Researcher: The target is the BRCT domain of the Pescadillo homolog from Cryptococcus neoformans var. neoformans serotype D.

Target sequence: RQNLLFSPYTFYLSRETSSRTWEFVVRAMGGKVITSLTAPTPADAPNADSITHVIIDRPITVERMREMEAGRKWVWIQPQWVADCVNKQKIISSEGYGP

Starting nanobody sequence: QVQLQESGGGLVQPGSSLRLSCAASGFTFSDYDMHWVRQAPGKGPEWVSSISDDGSEKNYATSVKGRFSISRDNPSKTLYLQMNSLRPEDSAVYYCARFPDRDDYDDENGGDYRGQGTQVTVSS

Predicted starting complex, target first:
């Protein structure tokens, strides 16, 4: 409800990007977090329809991404985008931050 | 290892001032933007303020702007938060944090990029 940087967003943190720091950063900026501890893939999340961003830092094919989305529209993005947004205090372009 | 240690909290009356300090070690302090985040019992963390690596850019949450002032001293690797005109809603544990940078996104650093926190309680 505060108008913080990530208030509109729900992030799924993949296992390779799951850490107390990443969760703390996203939550401090108003974002919601789903981690691999509660859902092994973003498709397994009980509220997968709420996901806006999947944070990932490993190779993945477009076909696999579309399969997991199952018609949903998620932004698949490297954790550097999150860090850069926070350090600049603005939502920057996602161009160049894809898996 | 990245280590951060906050100090300077306490129990004060509304309208009082406190100065928080954060001692940093285990990383090149002058290369990183630094942040203050606070967390009240039963609530999620709330970002308070940030300062760029060279100190030239400072940002504040709307709830503290005009009352709090962030600063840093790079030679002594110390971050500060001057808190004036404190209100009961400022009561929280205050953490200093080095948020991830472009090159620090994975968990192989092995630890938190925040300290243990310092308690600030503002009560009549």
């Amino acid at each position: 409800r505060q108008n913080l940087l990530f208030s509109p967003y729900t992030f799924y943190l993949s296992r390779e990007t799951s850490s107390r720091t990443w969760e703390f950063v996203v939550r401090a900026m108003g974002g919601k977090v789903i981690t691999s501890l509660t859902a092994p893939t973003p498709a397994d999340a009980p509220n997968a329809d709420s996901i806006t961003h999947v944070i990932i830092d490993r190779p993945i094919t477009v076909e696999r991404m579309r399969e997991m989305e199952a018609g949903r529209k998620w932004v698949w993005i490297q954790p550097q985008w999150v860090a850069d947004c926070v350090n600049k205090q603005k939502i920057i372009s996602s161009e160049g931050y894809g898996p | 290892q990245v280590q951060l240690q906050e100090s300077g909290g306490g129990l004060v009356q509304p309208g009082s001032s406190l100065r928080l300090s954060c001692a940093a070690s285990g990383f090149t302090f002058s290369d990183y933007d630094m942040h203050w985040v606070r967390q009240a019992p039963g609530k999620g963390p709330e970002w308070v303020s940030s300062i760029s690596d060279d100190g030239s850019e400072k940002n504040y949450a709307t709830s503290v702007k005009g009352r709090f002032s962030i600063s840093r001293d790079n030679p002594s690797k110390t971050l500060y938060l001057q808190m004036n005109s404190l209100r009961p809603e400022d009561s929280a544990v205050y953490y200093c944090a080095r948020f991830p940078d472009r090159d620090d996104y994975d968990d192989e650093n092995g630890g938190d990029y925040r300290g243990q926190g310092t308690q600030v309680t503002v009560s009549s």

Modeller: Every structure and binding effect here comes from a computational model's assessment of the interface, not from measurement.

Researcher: In the binder's CDR3, Pro100 rests against the target's Thr21, Trp22 and Val25. What does P100V do?

Modeller: The variant is predicted to bind much more weakly than the start, with no reliable placement on the target. Proline's ring may hold the loop in a shape that fits this helix.

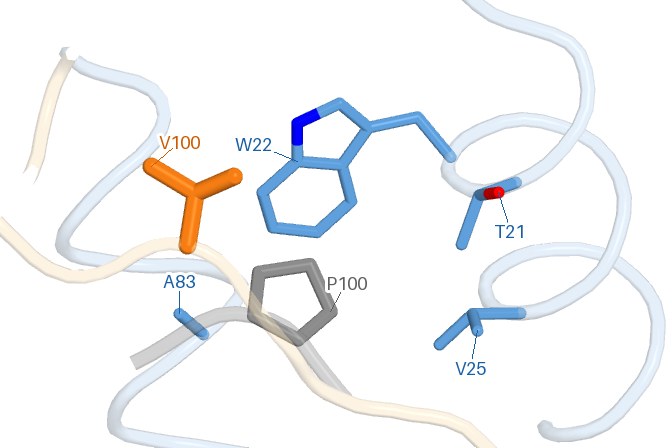
P100V beside target Thr21, Trp22, Val25 and Ala83, with the old side chain gray, the new one orange and target residues blue. Each close-up shows one of several predicted models, with close polar atoms joined by dashes; the discussion ignores those that don't recur across predictions.

Researcher: Asp33 in CDR1 only grazes target Asn87. What about D33V?

Modeller: Predicted binding is tighter, making this the running best. Val33 packs against Asn87, though binder Tyr105 loses its packing with target Asp57 and Gln80. A small nonpolar group is probably easier to bury here than a charge.

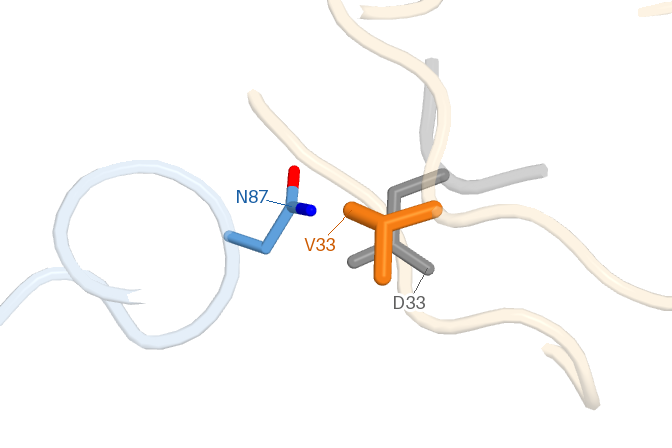
D33V beside target Asn87.

Researcher: In CDR3, Asp101 brushes target Gln80 and Gly110 has no lasting contact. How do D101L and G110D fare together?

Modeller: The pair is predicted to bind more tightly, and both replacements carry forward. Leu101's backbone hydrogen-bonds to Gln80, while Asp110 forms a salt bridge with target Arg20 and hydrogen bonds with Arg20 and Thr21. Either replacement could account for the gain.

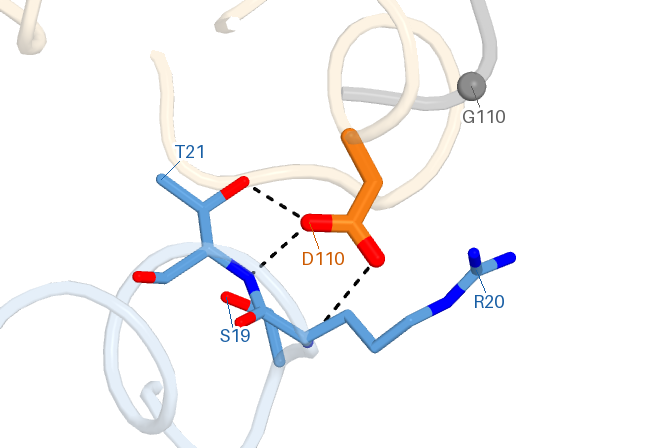
G110D near target Ser19, Arg20 and Thr21, with the old binder overlaid on the new pose.

Researcher: Binder Pro100 now lies against target Thr21 and Trp22. What happens with P100N?

Modeller: This variant is expected to bind more weakly than the running best. Asn100 makes no stable contact, although binder Leu101 picks up target Ala83. As with valine, losing proline's rigidity may be the cost.

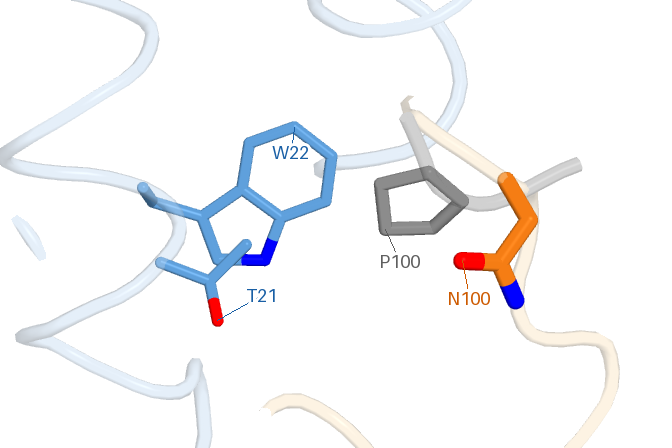
P100N beside target Thr21 and Trp22.

Researcher: Asn59 in CDR2 packs against target Gln89. And N59L?

Modeller: Modelled binding is far weaker, and no dependable pose emerges. Leucine is similar in size but lacks the polar amide, which may suit a glutamine neighbour better.

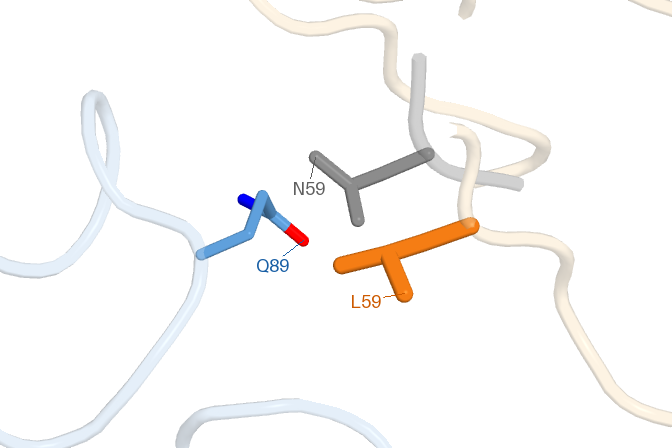
N59L beside target Gln89.

Researcher: V33L lengthens the binder side chain that meets target Asn87. What follows?

Modeller: It is predicted to bind much more weakly, without a trustworthy placement. Perhaps the space accommodates valine's compact shape better than leucine's longer reach.

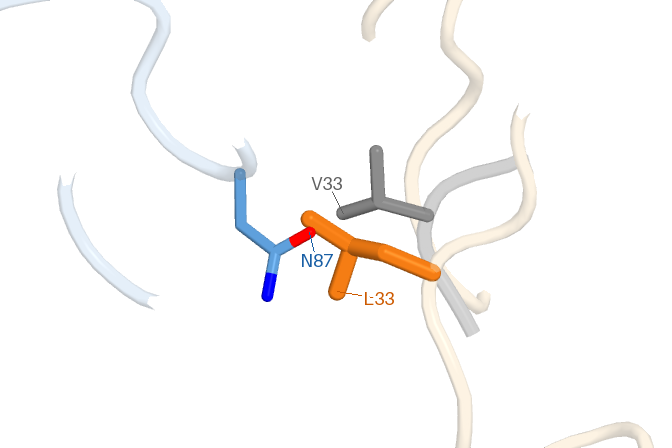
V33L beside target Asn87.

Researcher: Ser56 in CDR2 has no regular target partner, while binder Leu101 bonds to target Gln80 through its backbone. What of S56G with L101G?

Modeller: Together they weaken predicted binding. Gly101 only skims Gln80, and a hydrogen bond from binder Glu46 to target Gln2 disappears. Glycines may loosen the loops, though the two effects cannot be separated.

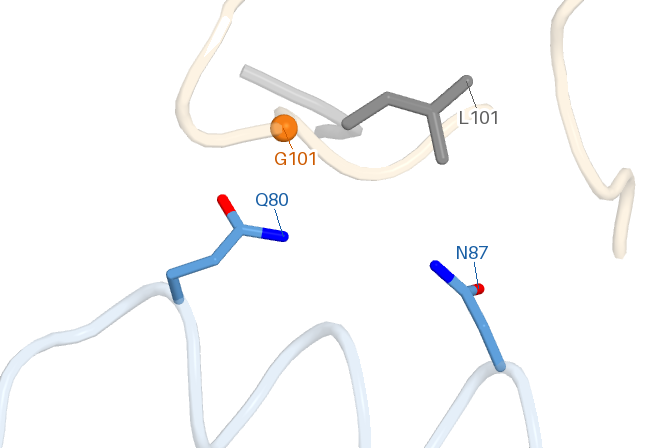
L101G near target Gln80 and Asn87.

Researcher: In CDR1, Val33 touches target Asn87, while His35 hydrogen-bonds to it and packs against target Val86. What do V33N and H35V give?

Modeller: A variant predicted to bind far more weakly. Asn33 still meets Asn87, but Val35 has no persistent contact and the binder shifts. Losing histidine's combination of packing and hydrogen bonding plausibly contributes.

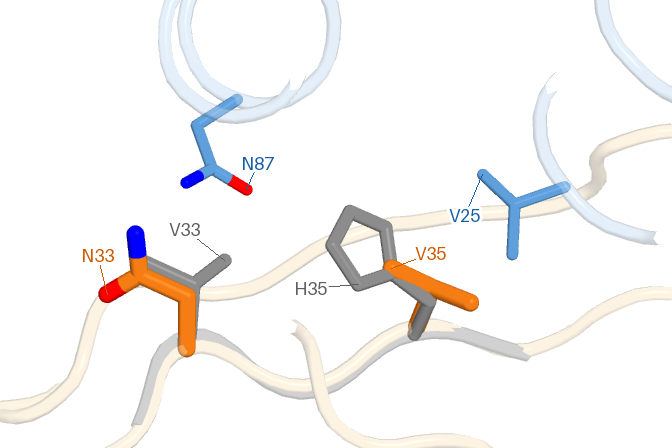
V33N and H35V near target Val25 and Asn87, with the old binder overlaid on the new pose.

Researcher: Asp103 in CDR3 makes no consistent contact. Does D103N matter?

Modeller: Predicted binding is about the same, so Asp103 stays. Asn103 is also unengaged. Binder Arg102 gains bonds to target Asp84 and Tyr97 while contacts elsewhere lapse, and these changes may cancel.

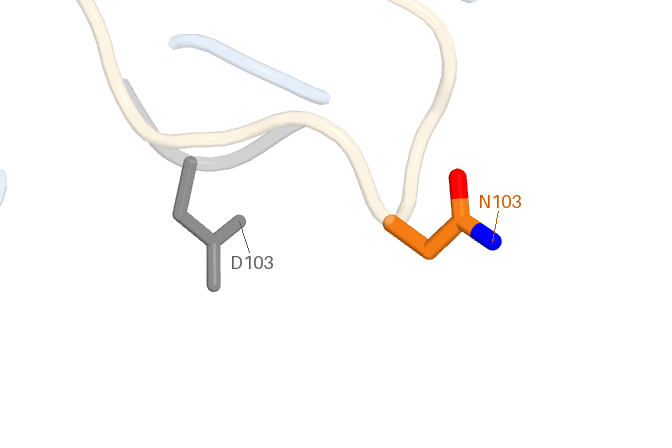
D103N, with the old binder overlaid on the new pose and no target residue near enough to draw.

Researcher: Phe99 in CDR3 sits against target Phe24, Val25 and Val86, and binder Asp110 bonds to target Arg20 and Thr21. How about F99Q with D110E?

Modeller: Binding is computed to be much weaker. Gln99 meets target Trp22 and Asn87, Glu110 disengages, and the pose moves, stripping binder Val33 and His35 of their former contacts. A polar group probably suits this hydrophobic patch poorly, though Glu110 may share the blame.

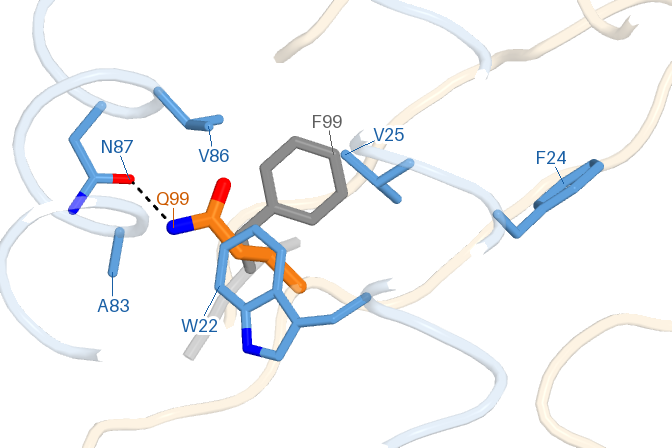
F99Q among target Trp22, Phe24, Val25, Ala83, Val86 and Asn87.

Researcher: From those same residues and contacts, how about F99L with D110S?

Modeller: This variant is predicted to bind much more tightly and becomes the running best. Leu99 packs against target Val25, Ala83 and Val86, while Ser110 makes no lasting contact. Binder Pro100 gains a backbone hydrogen bond to target Gln80, and binder Arg102 bonds to target Gly96 and Tyr97. Leucine may seat the loop better, outweighing the lost salt bridge, but neither replacement is tested alone.

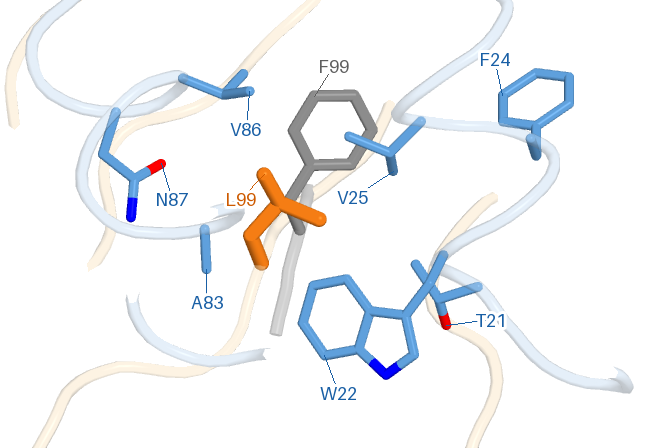
F99L among target residues including Phe24, Val25, Ala83 and Val86.

Researcher: Besides making those bonds, binder Pro100 touches target Trp22, and Arg102 lies against target Gln80 and Tyr97. What comes of P100E with R102T?

Modeller: The prediction is far weaker binding. The binder moves, leaving Glu100 just grazing Trp22 and Thr102 just grazing target Asp57. The loop has probably lost both rigidity and reach.

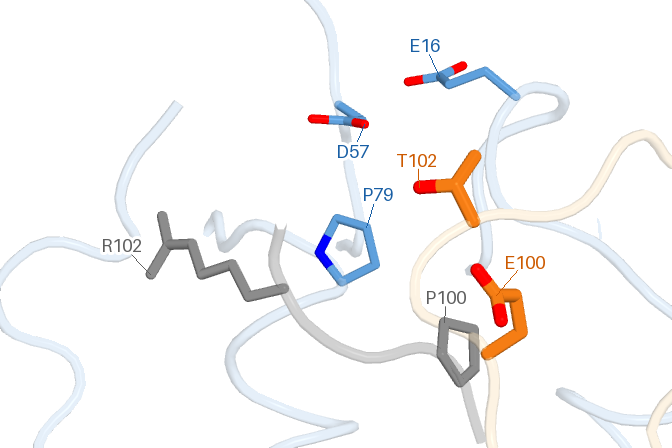
R102T and P100E near target Glu16, Asp57 and Pro79, with the old binder overlaid on the new pose.

Researcher: Binder Leu101 now only brushes target Gln80 and Asn87, while Arg102 reaches target Gln80, Gly96 and Tyr97. And L101H with R102L?

Modeller: That pair is expected to bind much more weakly. His101 hardly meets Gln80. Leu102 packs there and makes a backbone hydrogen bond, but misses Gly96 and Tyr97, and binder Pro100 loses its bond. Leucine's side chain cannot replace arginine's hydrogen bonds, which likely matters.

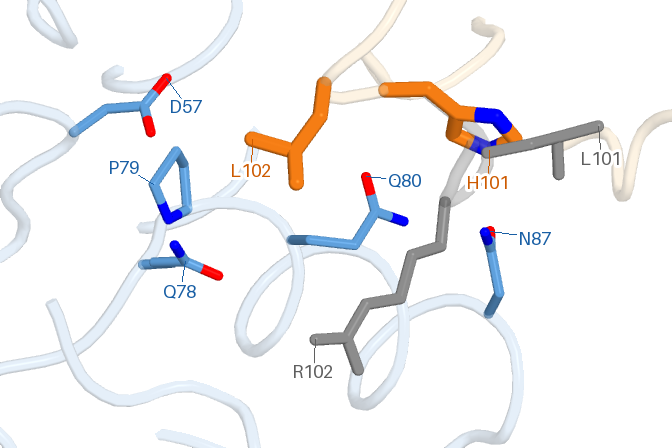
R102L and L101H near target Asp57, Gln78, Pro79, Gln80 and Asn87, with the old binder overlaid on the new pose.

Researcher: Binder Ser110 has no settled target partner. What does S110R change?

Modeller: Modelled binding is essentially unchanged, and serine is kept. Arginine finds no partner either, suggesting a tolerant position in this pose.

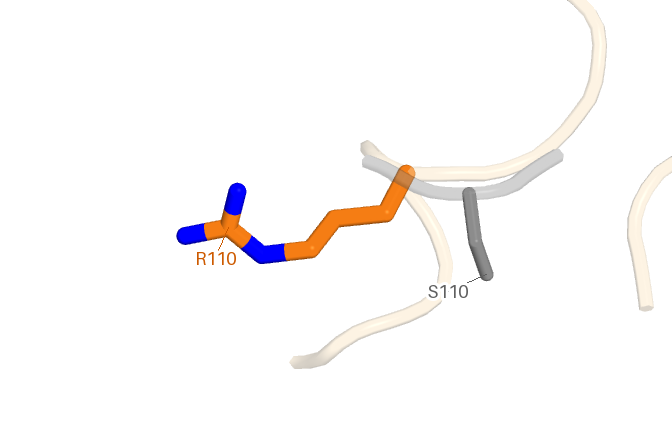
S110R, with no target residue near enough to draw.

Researcher: Binder Val33 contacts target Asn87, and Asn109 in CDR3 is unengaged. What about V33L with N109D?

Modeller: The variant is predicted to bind far more weakly. Leu33 still touches Asn87 and Asp109 stays free, but binder Arg102 loses target Tyr97. Extra bulk at position 33 may disturb the fit, though the added charge could also contribute.

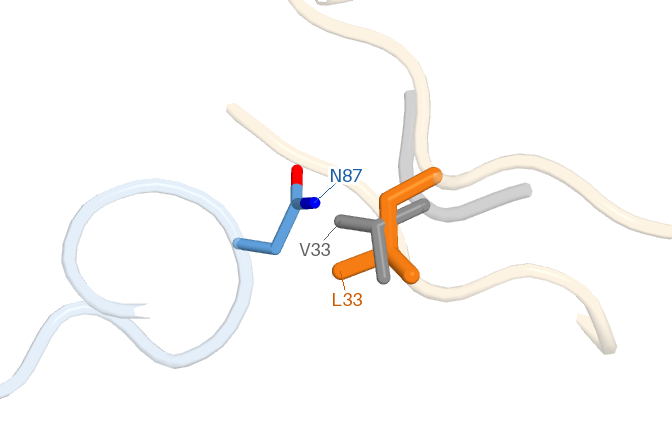
V33L beside target Asn87.

Researcher: In CDR2, Ser50 skims target Gln89 and Asn59 packs against it. How do S50G and N59R fare?

Modeller: Predicted binding weakens sharply. Arg59 keeps the Gln89 contact and Gly50 has none. Farther away, binder Pro100 and Arg102 lose their existing hydrogen bonds, with Arg102 turning to target Gln78. Changes at this edge seem to reach CDR3.

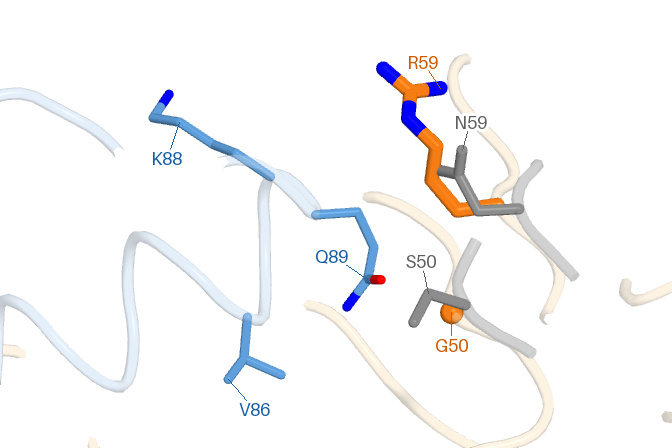
N59R and S50G near target Val86, Lys88 and Gln89.

Researcher: Binder His35 engages target Val86 and Asn87, and binder Leu99 covers target Val25, Ala83 and Val86. What happens with H35I and L99T?

Modeller: They are modelled to bind much more weakly. In a shifted pose, Ile35 meets target Val25 and Met29, while Thr99 touches Val86 and bonds to Asn87. The CDR3 bonds to target Gln80, Gly96 and Tyr97 vanish, so the new contacts apparently come at the expense of the overall fit.

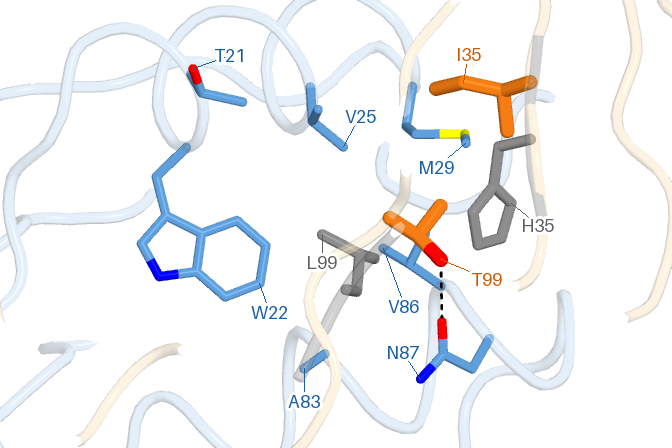
L99T and H35I among target residues including Val25, Met29, Ala83, Val86 and Asn87.

Researcher: Tyr113 in CDR3 lies against target Thr21 and Phe24, and binder Val33 against target Asn87. What of V33N with Y113N?

Modeller: Much weaker binding is predicted. Asn33 adds a hydrogen bond to Asn87's backbone, but Asn113 retains only Thr21, and binder Arg102 loses its bond to target Tyr97. Lost aromatic packing may contribute, as may burying a polar group at position 33.

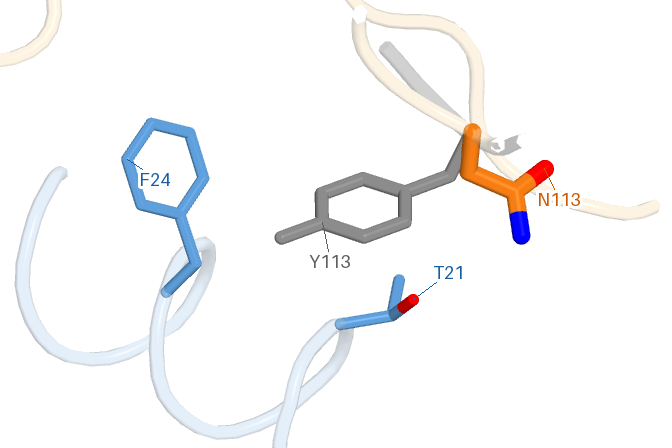
Y113N beside target Thr21 and Phe24.

Researcher: And V33L alone on the running best, where Val33 still meets target Asn87?

Modeller: It is predicted to bind more weakly. Leu33 retains that packing, so the contacts do not explain the loss.

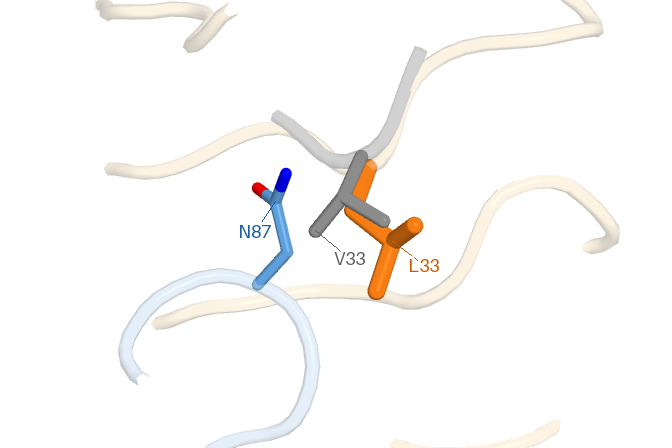
V33L beside target Asn87.

Researcher: Which design ranks highest overall?

Modeller: The one carrying D33V, F99L, D101L and G110S relative to the start. It is predicted to bind much more tightly than the starting nanobody, with a confidently modelled interface.

Its sequence: QVQLQESGGGLVQPGSSLRLSCAASGFTFSDYVMHWVRQAPGKGPEWVSSISDDGSEKNYATSVKGRFSISRDNPSKTLYLQMNSLRPEDSAVYYCARLPLRDDYDDENSGDYRGQGTQVTVSS

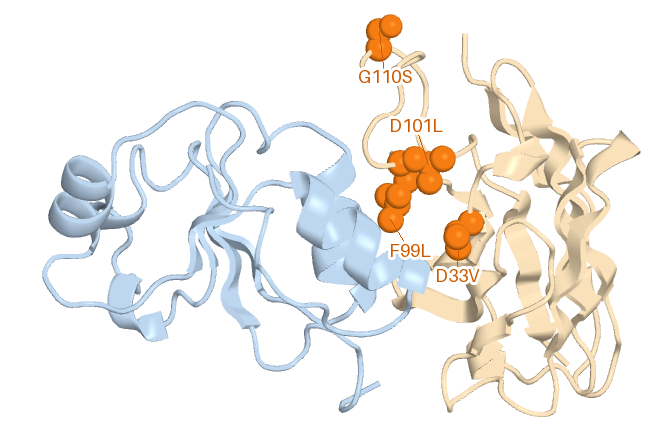
The whole final complex, with the target pale blue, the binder pale orange and side chains that differ from the start as orange spheres.

Researcher: What does this target want from a binder?

Modeller: The predictions favor hydrophobic packing on its helices, bordered by hydrogen bonds. In CDR3, that means an aliphatic Leu99 against target Val25, Ala83 and Val86, a rigid Pro100 by target Trp22 and Gln80, a long, hydrogen-bonding Arg102 reaching target Gly96 and Tyr97, and an aromatic Tyr113 on target Phe24. In the other loops, they favor compact Val33 and hydrogen-bonding His35 at target Asn87, and a small polar Asn59 at target Gln89. The preferences at binder positions 35, 99, 102 and 113 rest on paired replacements, so they are less certain.

The binder's framework residues Val37, Pro45, Trp47 and Arg114 cover the target helix around Phe24 and Ala28, though no variant tests them. Binder positions 103 and 110 appear tolerant. The changes to avoid, on these predictions, are replacing Pro100, putting a longer or polar side chain at 33, making 99 polar, and trading away the hydrogen bonds of His35 or Arg102.